Scientist: The target is NIF3, an NGG1p interacting factor from the Cyanobacteriota/Melainabacteria group, possibly just one domain of it. The site spans a helical surface and the neighbouring strands, and the binder is an antibody Fv, numbered sequentially along each chain.

Target: MTKQRNYKLVVFVPQSHLELVRIALCKAGAGQIGKKYDNCTFMSPGIGTFQPLKGVKPFLGRQGKIERVGEARLETIVPANKIKKIIAAMKKVHPYEEAAYDVYKLENY

Starting design: VH: QVQLQQSGAELVRPGTSVKMSCKAAGYFFAMYSMGWIKQRPGHGLEWIGDINPANGKTNYNEKFKVKATLTADTSSVTAYMQLSSLTSEDSAIYYCTRKLFRFNEYWGQGTLVTVSA VL: DIVMTQSPSSLAMSVGQKVTLSCKSSQSLTLPEVDLDALAWYQQKPGQSPKMLVYFASNRYSGVPDRFIGSGSGTDFTLTISSVQAEDLADYFCQQGDKTPSTFGAGTKLELK

Computed backbone of the complex, before any changes:
């Protein structure tokens, strides 16, 4: 049988949309561990920072000022063959046009 | 454990203002928006507005936009609502809530405001 | 504004009976990108503040007994209590979270016979 590659998807999301994004990820196939567990995610609270650069019309904060926002680090396991579908589902419900997320390759042991 | 402790009952005169507080504990205050809900017998529950404590951004029900002013102070871990130009219609129980999406996950015990002449 | 209509306005039941509470919205509450309905249910016991029972129409909130079951979609929603207990004596409210301003139903009062 062909081994399934898995990724760790990490999404940074404001609290207002955390549960909505979690549900969207899992509906699209995230958070499955074998055939036994579904909806497997981990969430940690945090403070994100960013600084809008010159020439950007700020939608949040001020140009040249470091902004601090409360948000969650939402992470889950994702099959490699579903990663694009899952990222697309996340983007549809994420409140920011430029959602912050990272994809990490996972080792199989 | 999440706690929302609201300030005590207020007996006030028409035309005045009142400012009530909602002190949070047991969670990362700046992480969650704080909502405010009015409850009057015969008029049910009404959403007043909410505030993001991290940046002070507010969203108001248009019905209450002139009536209510929401603020938050992260150093004291407290959200506030001021009601202005009080009338008998403002006599109610007011709840602060911790938001989950646009729903109300945790509720304070309520602050009774009585407006009488 | 989205109008939320609850029925019945009050209901008297015996312990152990099945209760079905209705909540209807004046327009669909479906969030099309995720096929979820922006509807919550709350319980308010006499002298207490409300408590969340259900969110997104059918997700039972943490710590809520299994006898509370939310269902429905679009404009028609139901809260079912499969076997009523004495402690379930309360007012029950639905709330939509789809459009600003967020609005509540007028409530259903559940009483014991």
């Amino acid at each position: 049988m062909t081994k399934q590659r898995n990724y760790k998807l990490v999404v940074f999301v404001p609290q207002s949309h955390l549960e909505l994004v979690r549900i969207a990820l899992c509906k699209a196939g995230a958070g499955q561990i074998g055939k036994k567990y579904d909806n497997c995610t981990f969430m940690s609270p945090g403070i994100g920072t960013f600084q809008p650069l010159k020439g950007v019309k700020p939608f949040l904060g001020r140009q040249g000022k470091i902004e601090r926002v409360g948000e969650a680090r939402l992470e889950t396991i994702v099959p490699a063959n579903k990663i694009k579908k899952i990222i697309a589902a996340m983007k549809k419900v994420h409140p920011y046009e430029e959602a912050a997320y990272d994809v990490y390759k996972l080792e199989n042991y | 454990q999440v706690q929302l402790q609201q300030s005590g009952a207020e007996l006030v005169r028409p035309g005045t203002s009142v400012k009530m507080s909602c002190k949070a504990a047991g969670y990362f205050f700046a992480m969650y928006s704080m909502g405010w809900i009015k409850q009057r017998p015969g008029h049910g529950l009404e959403w007043i507005g909410d505030i993001n404590p991290a940046n002070g951004k507010t969203n108001y029900n248009e019905k209450f936009k002139v009536k209510a002013t929401l603020t938050a102070d992260t150093s004291s871990v407290t959200a506030y609502m001021q009601l202005s130009s009080l009338t008998s219609e403002d006599s109610a129980i007011y709840y602060c809530t911790r938001k989950l999406f646009r729903f109300n996950e945790y509720w304070g015990q309520g602050t009774l405001v009585t407006v009488s002449a | 504004d989205i109008v939320m209509t609850q029925s019945p306005s009050s209901l008297a039941m015996s312990v152990g009976q099945k209760v079905t509470l209705s909540c209807k919205s004046s327009q669909s509450l479906t969030l099309p990108e995720v096929d979820l309905d922006a509807l919550a249910w709350y319980q308010q016991k006499p002298g207490q503040s409300p408590k969340m029972l259900v969110y997104f129409a059918s997700n039972r909130y943490s710590g809520v007994p299994d006898r509370f079951i939310g269902s429905g979609s679009g404009t028609d929603f139901t809260l079912t209590i499969s076997s009523v207990q004495a402690e379930d004596l309360a007012d029950y409210f639905c709330q939509q979270g789809d459009k600003t301003p967020s609005t509540f139903g007028a409530g259903t009062k559940l009483e014991l016979k």

Colleague: Every structure and outcome here is computed, with no affinity measured. Initially, VL and the third VH loop face the helices, while the first VH loop reaches the strands.

Scientist: For the opening round, do you estimate that VH Y32→D/VL D35→G/VL Y55→L strengthens, weakens or preserves binding?

Colleague: Weakens it greatly, by this estimate. VH Y32 lies against target Q15, VL D35 has a backbone hydrogen bond to target K27, and VL Y55, a framework residue, touches and hydrogen-bonds to target E19. Leucine cannot make that side-chain bond, but the variant has no reliable placement, and the blame can't be divided.

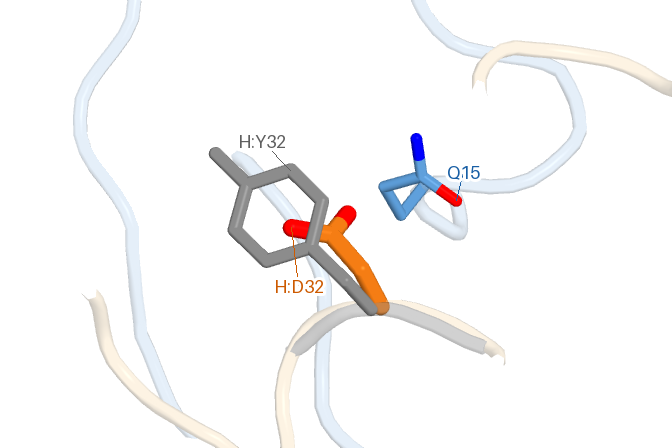
VH Y32→D overlaid on the earlier pose near target Q15, with the old side chain gray, the new one orange and target residues blue. Throughout, dashed lines are the polar contacts of just the one model drawn; the text follows the consensus of the predictions, so the two can differ.

Scientist: Is VL V34→I/Y55→I/F56→N an improvement over the starting design?

Colleague: No, it's predicted to be a big step backward. VL V34 nestles against target L20, A24 and V93, and VL F56 covers target E19, L20 and I23. The new contacts are uncertain, but losing both aromatic rings plausibly leaves this helix poorly covered.

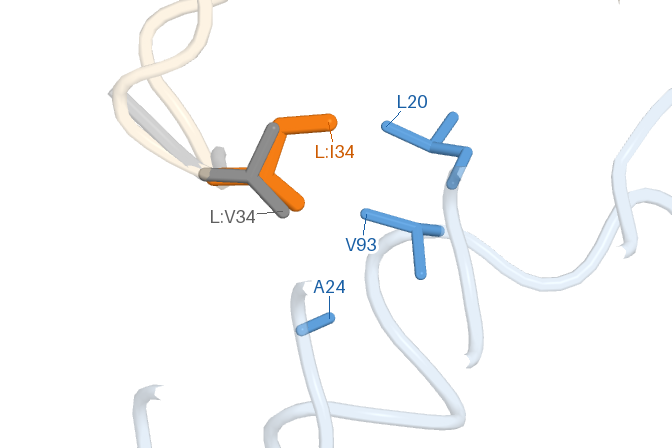
VL V34→I overlaid on the earlier pose, with target L20, A24 and V93.

Scientist: With VH F28→I/VL V34→P/VL D35→S/VL L36→F, would the complex be more or less stable?

Colleague: Less stable, as modelled, with no dependable pose. VH F28 normally rests on target P45, and VL L36 on target I23. VL V34 and D35 both bond to target K27 through their backbones, which proline might distort, though any of these substitutions could contribute.

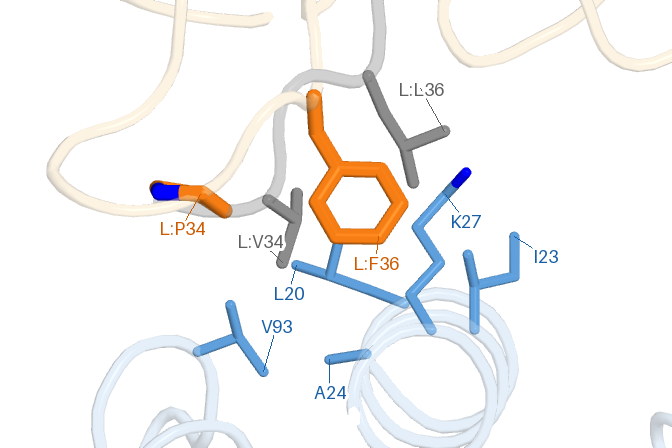
VL L36→F and V34→P, with target L20, I23, A24, K27 and V93.

Scientist: What is your estimate for VL V34→D alone?

Colleague: Much weaker predicted binding. The pose becomes uncertain, but the chemistry suggests a cause: valine suits the nonpolar patch of target L20, A24 and V93, whereas aspartate would have to shed water and bury its charge there.

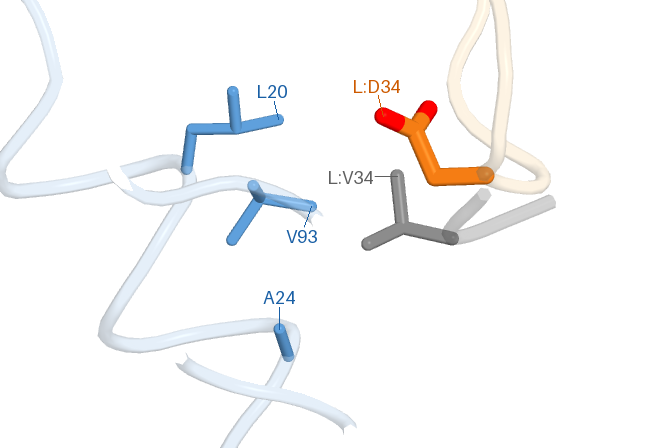
VL V34→D, with target L20, A24 and V93.

Scientist: Does VL F56→K improve on the starting design?

Colleague: No, the prediction is far worse, and no convincing arrangement emerges. Lysine might seem a partner for target E19, but the phenylalanine also covers target L20 and I23. I infer that its broad nonpolar face matters more than a possible salt bridge.

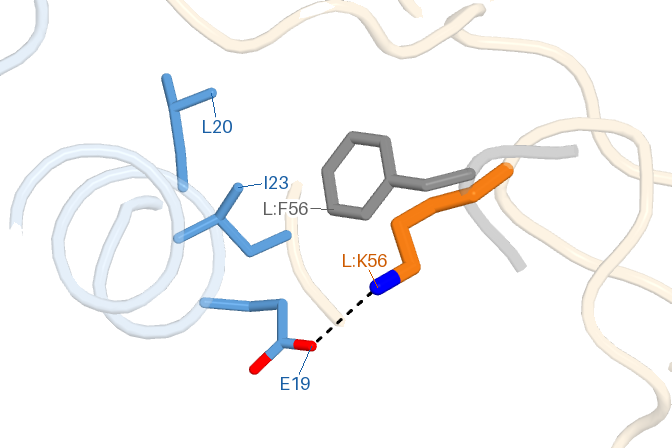
VL F56→K, with target E19, L20 and I23.

Scientist: How would VH M31→Y/VH K99→S/VL Y55→P affect the complex's stability?

Colleague: It would be far less stable, computationally. VH M31 sits against target P45, G70 and E71, while VH K99 has no persistent contact. Tyrosine could crowd the strands, and proline removes the VL Y55 hydroxyl that bonds to target E19. Without a trustworthy pose, both remain guesses.

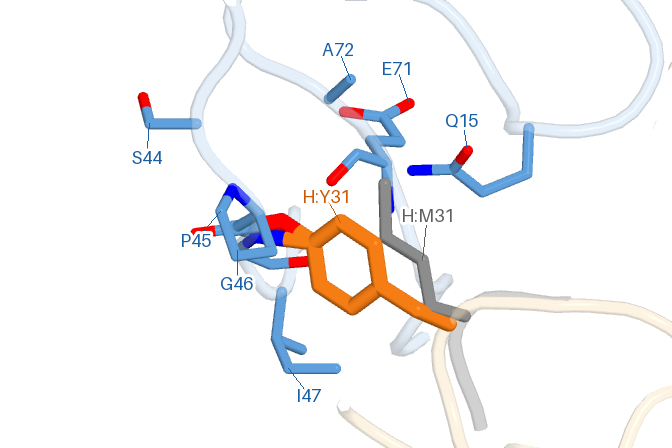
VH M31→Y, with target Q15, P45, G46, I47 and E71 among the residues drawn.

Scientist: Would VH F101→Y strengthen, weaken or preserve binding?

Colleague: Strengthen it, by this estimate, so it gives us the best design so far. Either ring only grazes target S16 and L20. The added hydroxyl may suit a partly exposed position, but the contacts don't explain the gain.

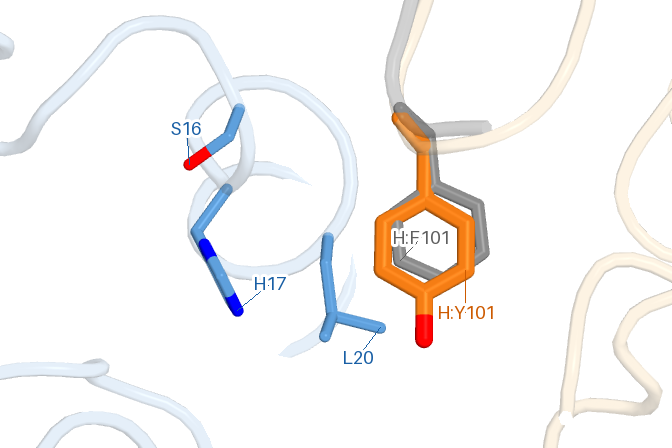
VH F101→Y, with target S16, H17 and L20.

Scientist: Is VH Y32→F/VH K57→Y/VL D35→S/VL F56→V better than that design?

Colleague: No, it's a large predicted setback, with the placement unresolved. VH K57 only brushes target L60, while VH Y32 and VL D35 engage target Q15 and K27. Valine would cover less of target L20 and I23 than VL F56 does, making it a suspect, though it isn't isolated.

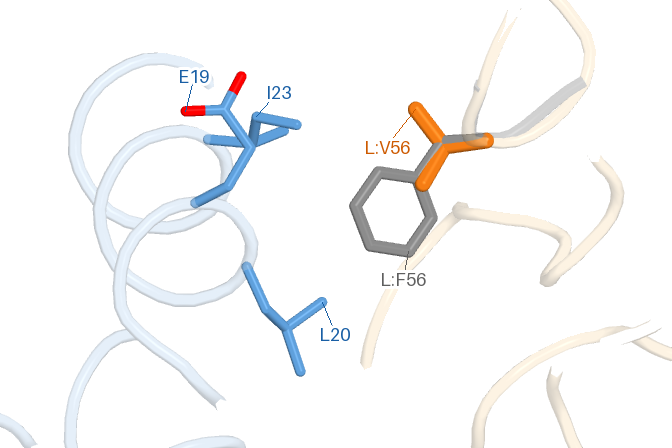
VL F56→V overlaid on the earlier pose, with target E19, L20 and I23.

Scientist: If VL D37→Y went in, would the complex be more or less stable?

Colleague: About equally stable in the model, so it isn't kept. Neither residue makes lasting contact with the target, which probably explains the tolerance. VL V34 loses touch with target A24 at no evident cost.

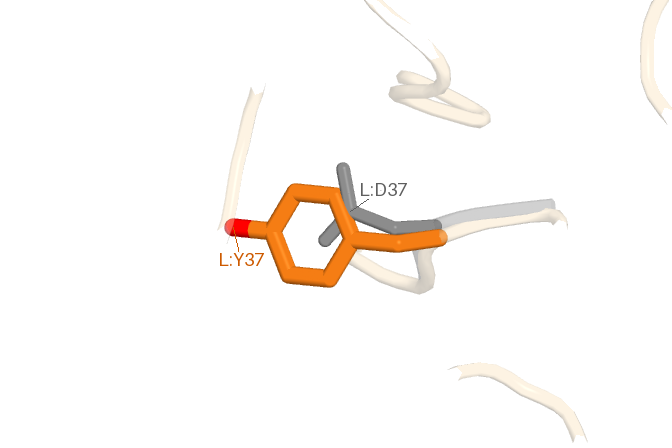
VL D37→Y, with no target residue near enough to draw.

Scientist: How do you expect VH F28→R/VH Y101→Q/VL F56→L to affect binding?

Colleague: I expect it to weaken sharply. Aromatic rings disappear from beside target P45, from the edge of target S16 and L20, and from over target L20 and I23. Each replacement is nonaromatic, but with the pose in doubt I can't say which loss dominates.

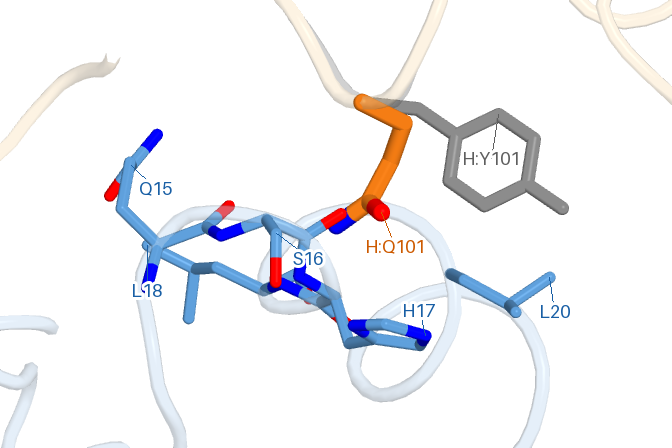
VH Y101→Q overlaid on the earlier pose, with target Q15, S16, H17, L18 and L20.

Scientist: Does VH M31→H/VH Y32→N/VL E33→A beat the best design so far?

Colleague: No, it's a predicted step backward, despite new contacts. VH H31 trades target E71 for Q15 and G46, hydrogen-bonding to the G46 backbone, and VH Y101 gains a backbone bond with target S16 and packing on L20. However, VH N32 now hardly reaches target Q15, and VL A33 touches target K92 without an opposing charge. Those losses may outweigh the gains.

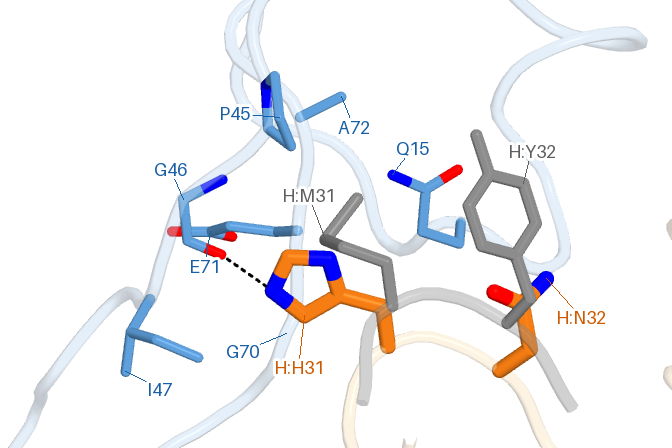
VH M31→H and Y32→N, with target residues including Q15, P45, G46, G70 and E71.

Scientist: Would VL Y55→R make the complex more or less stable?

Colleague: Much less stable, the prediction says, and no firm pose remains. Arginine could in principle pair with target E19, but tyrosine both lies against that residue and hydrogen-bonds to it. A flexible, charged chain apparently cannot replace that rigid fit.

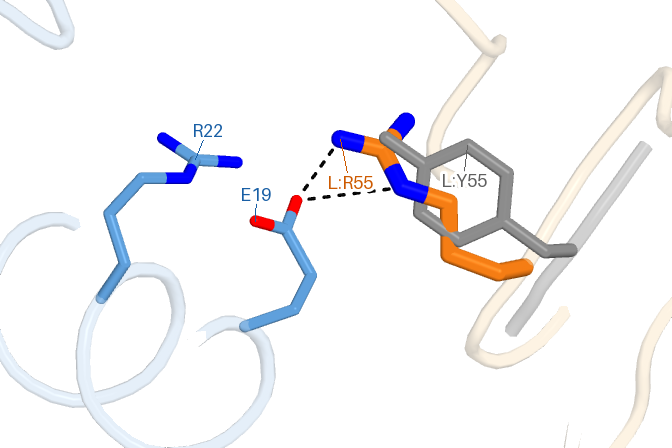
VL Y55→R, with target E19 and R22.

Scientist: What is your estimate for VH N52→Q/VL P32→G/VL E33→D/VL N59→Y?

Colleague: Stronger binding is predicted, and all are carried forward. VL Y59 settles onto target I23, which asparagine only skimmed, and the longer VH Q52 just reaches target L60 and V69. VL D33 keeps a negative charge beside target K92, while VL position 32 still makes no regular contact. VH F28 gains target G46, VH M31 gains Q15, and VL V34 loses A24. Covering more nonpolar surface may help, but the credit belongs to the set.

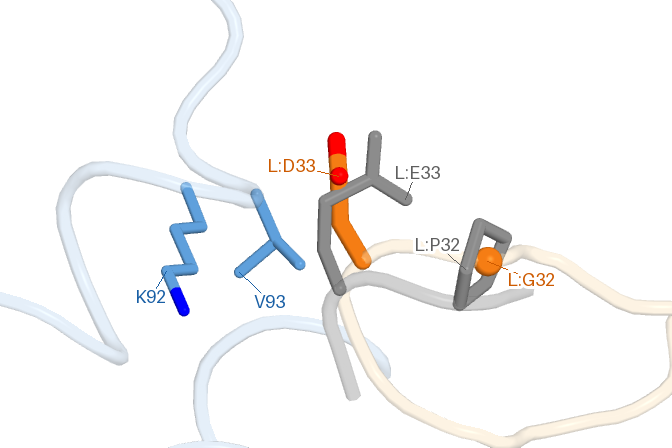
VL E33→D and P32→G, with target K92 and V93.

Scientist: Is VH F28→W/VH A30→L/VH N55→R/VL F56→I an improvement on that?

Colleague: No, it's modelled as far worse, without a credible pose. VH F28 lies along target P45, G46 and I47, with VH A30 close to I47 and G70, so larger residues might crowd the strands. VH N55's bond to the target R68 backbone is also at risk, and the VL F56 ring is again missing from target L20 and I23.

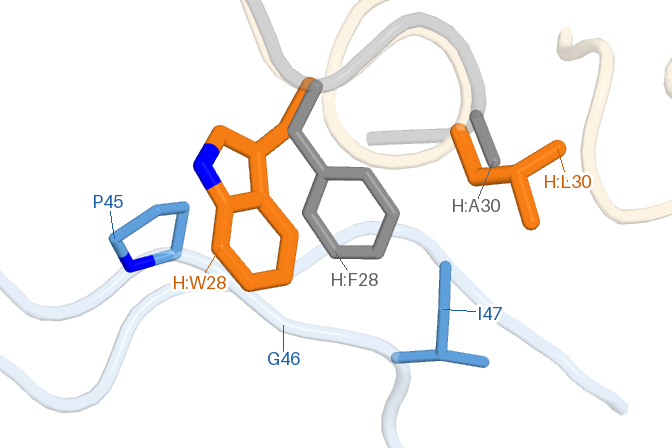
VH F28→W and A30→L overlaid on the earlier pose, with target P45, G46 and I47.

Scientist: Would the complex be more or less stable with VH M31→V/VH K57→Y/VL L31→I?

Colleague: More stable, by prediction, making this the best design so far. VH K57 sat near the like charge of target R62; tyrosine removes that likely repulsion, rests on target L60 and hydrogen-bonds to E67. That it also appeared in round eight shows how a combination can obscure a substitution's worth. Compact VH V31 keeps target Q15, P45 and G70, exchanging E71 and A72 for G46, and VL I31 sits more firmly on target L20. VH Y101 gains target L20 and VL F56 regains E19, though VH F28 loses I47. The separate contributions are unknown.

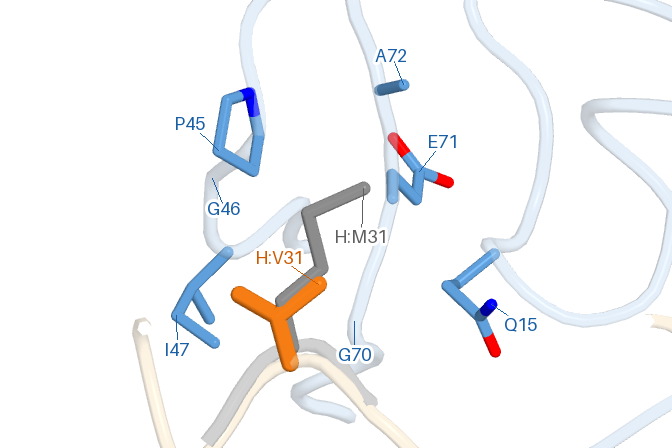
VH M31→V, with target residues including Q15, P45, G46 and G70.

Scientist: Does VH Y32→W/VH S33→T/VL D35→N strengthen, weaken or preserve binding?

Colleague: Preserves it, by this estimate, so the design stays unchanged. VH W32 keeps target Q15 and adds P45, and VH T33 hydrogen-bonds to Q15, which serine scarcely touched. VL N35 retains the backbone bond to target K27, so that bond needs no charge. Why the extra contacts bring no net gain is unclear.

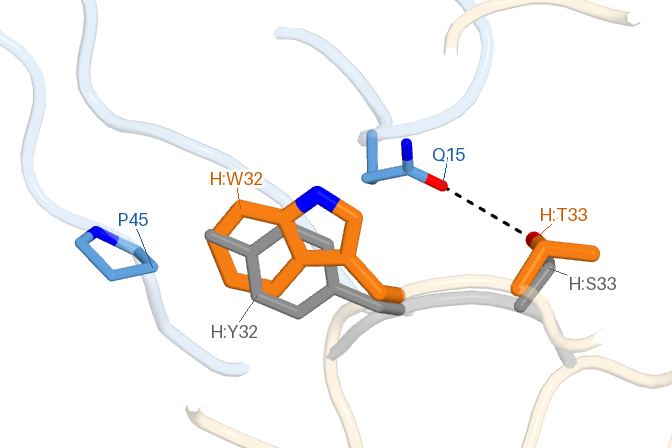
VH Y32→W and S33→T, with target Q15 and P45.

Scientist: Is VH P53→A/VH A54→V/VL L36→I an improvement over the best design so far?

Colleague: Yes, a predicted improvement, and it is kept. VH V54 fits against target I47, R68 and V69, where alanine made only glancing contact. VL I36 extends from target I23 to L20, A24 and K27. VH position 53 stays out of steady contact. Elsewhere, VH Y101 gains target H17 and a backbone bond with S16, and VL V34 gains K92. The branched side chains probably fill space better, though neither is tested alone.

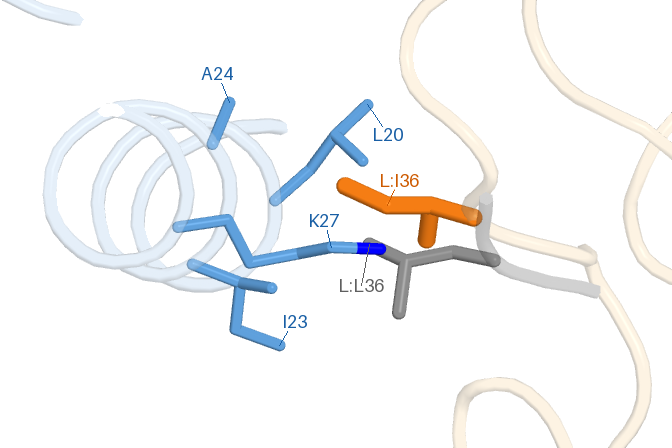
VL L36→I, with target L20, I23, A24 and K27.

Scientist: Which design is best overall?

Colleague: That one, combining rounds seven, thirteen, fifteen and seventeen. Its predicted binding is far better than the starting design's, and its interface is modelled with confidence.

Final design: VH: QVQLQQSGAELVRPGTSVKMSCKAAGYFFAVYSMGWIKQRPGHGLEWIGDIQAVNGYTNYNEKFKVKATLTADTSSVTAYMQLSSLTSEDSAIYYCTRKLYRFNEYWGQGTLVTVSA VL: DIVMTQSPSSLAMSVGQKVTLSCKSSQSLTIGDVDIDALAWYQQKPGQSPKMLVYFASYRYSGVPDRFIGSGSGTDFTLTISSVQAEDLADYFCQQGDKTPSTFGAGTKLELK

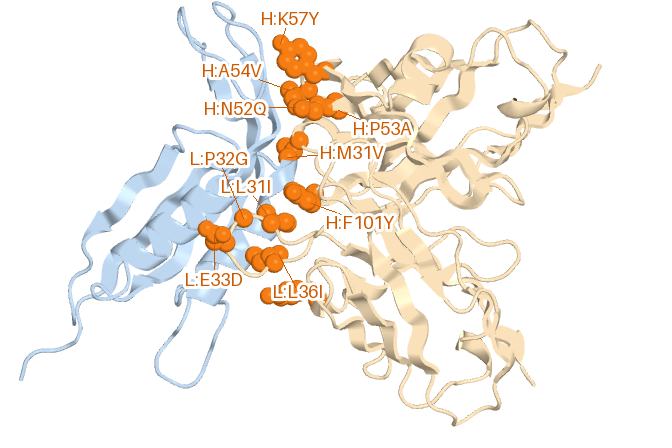
The whole final complex, with the target pale blue, the binder pale orange and side chains that differ from the start as orange spheres.

Scientist: So what does this target want from a binder?

Colleague: The predictions favor nonpolar cover around target L20, I23 and V93, from aromatic VL F56 and Y59 and branched VL I31, V34 and I36. They favor VL Y55 at target E19 and VH Y101 beside S16, H17 and L20. The best design also keeps VL D33 by target K92 and the VL D35 backbone bond to K27.

Toward the strands, they favor compact valines at VH 31 and 54, aromatics at VH 28 and 32 by target P45 and Q15, VH N55 bonding to the target R68 backbone, and VH Y57 by L60 and E67. Most of these preferences come from combined substitutions, so they are tentative. The clearest things to avoid are the charged replacements VL V34→D, Y55→R and F56→K, each predicted to be very damaging alone, even when an opposite charge lies nearby.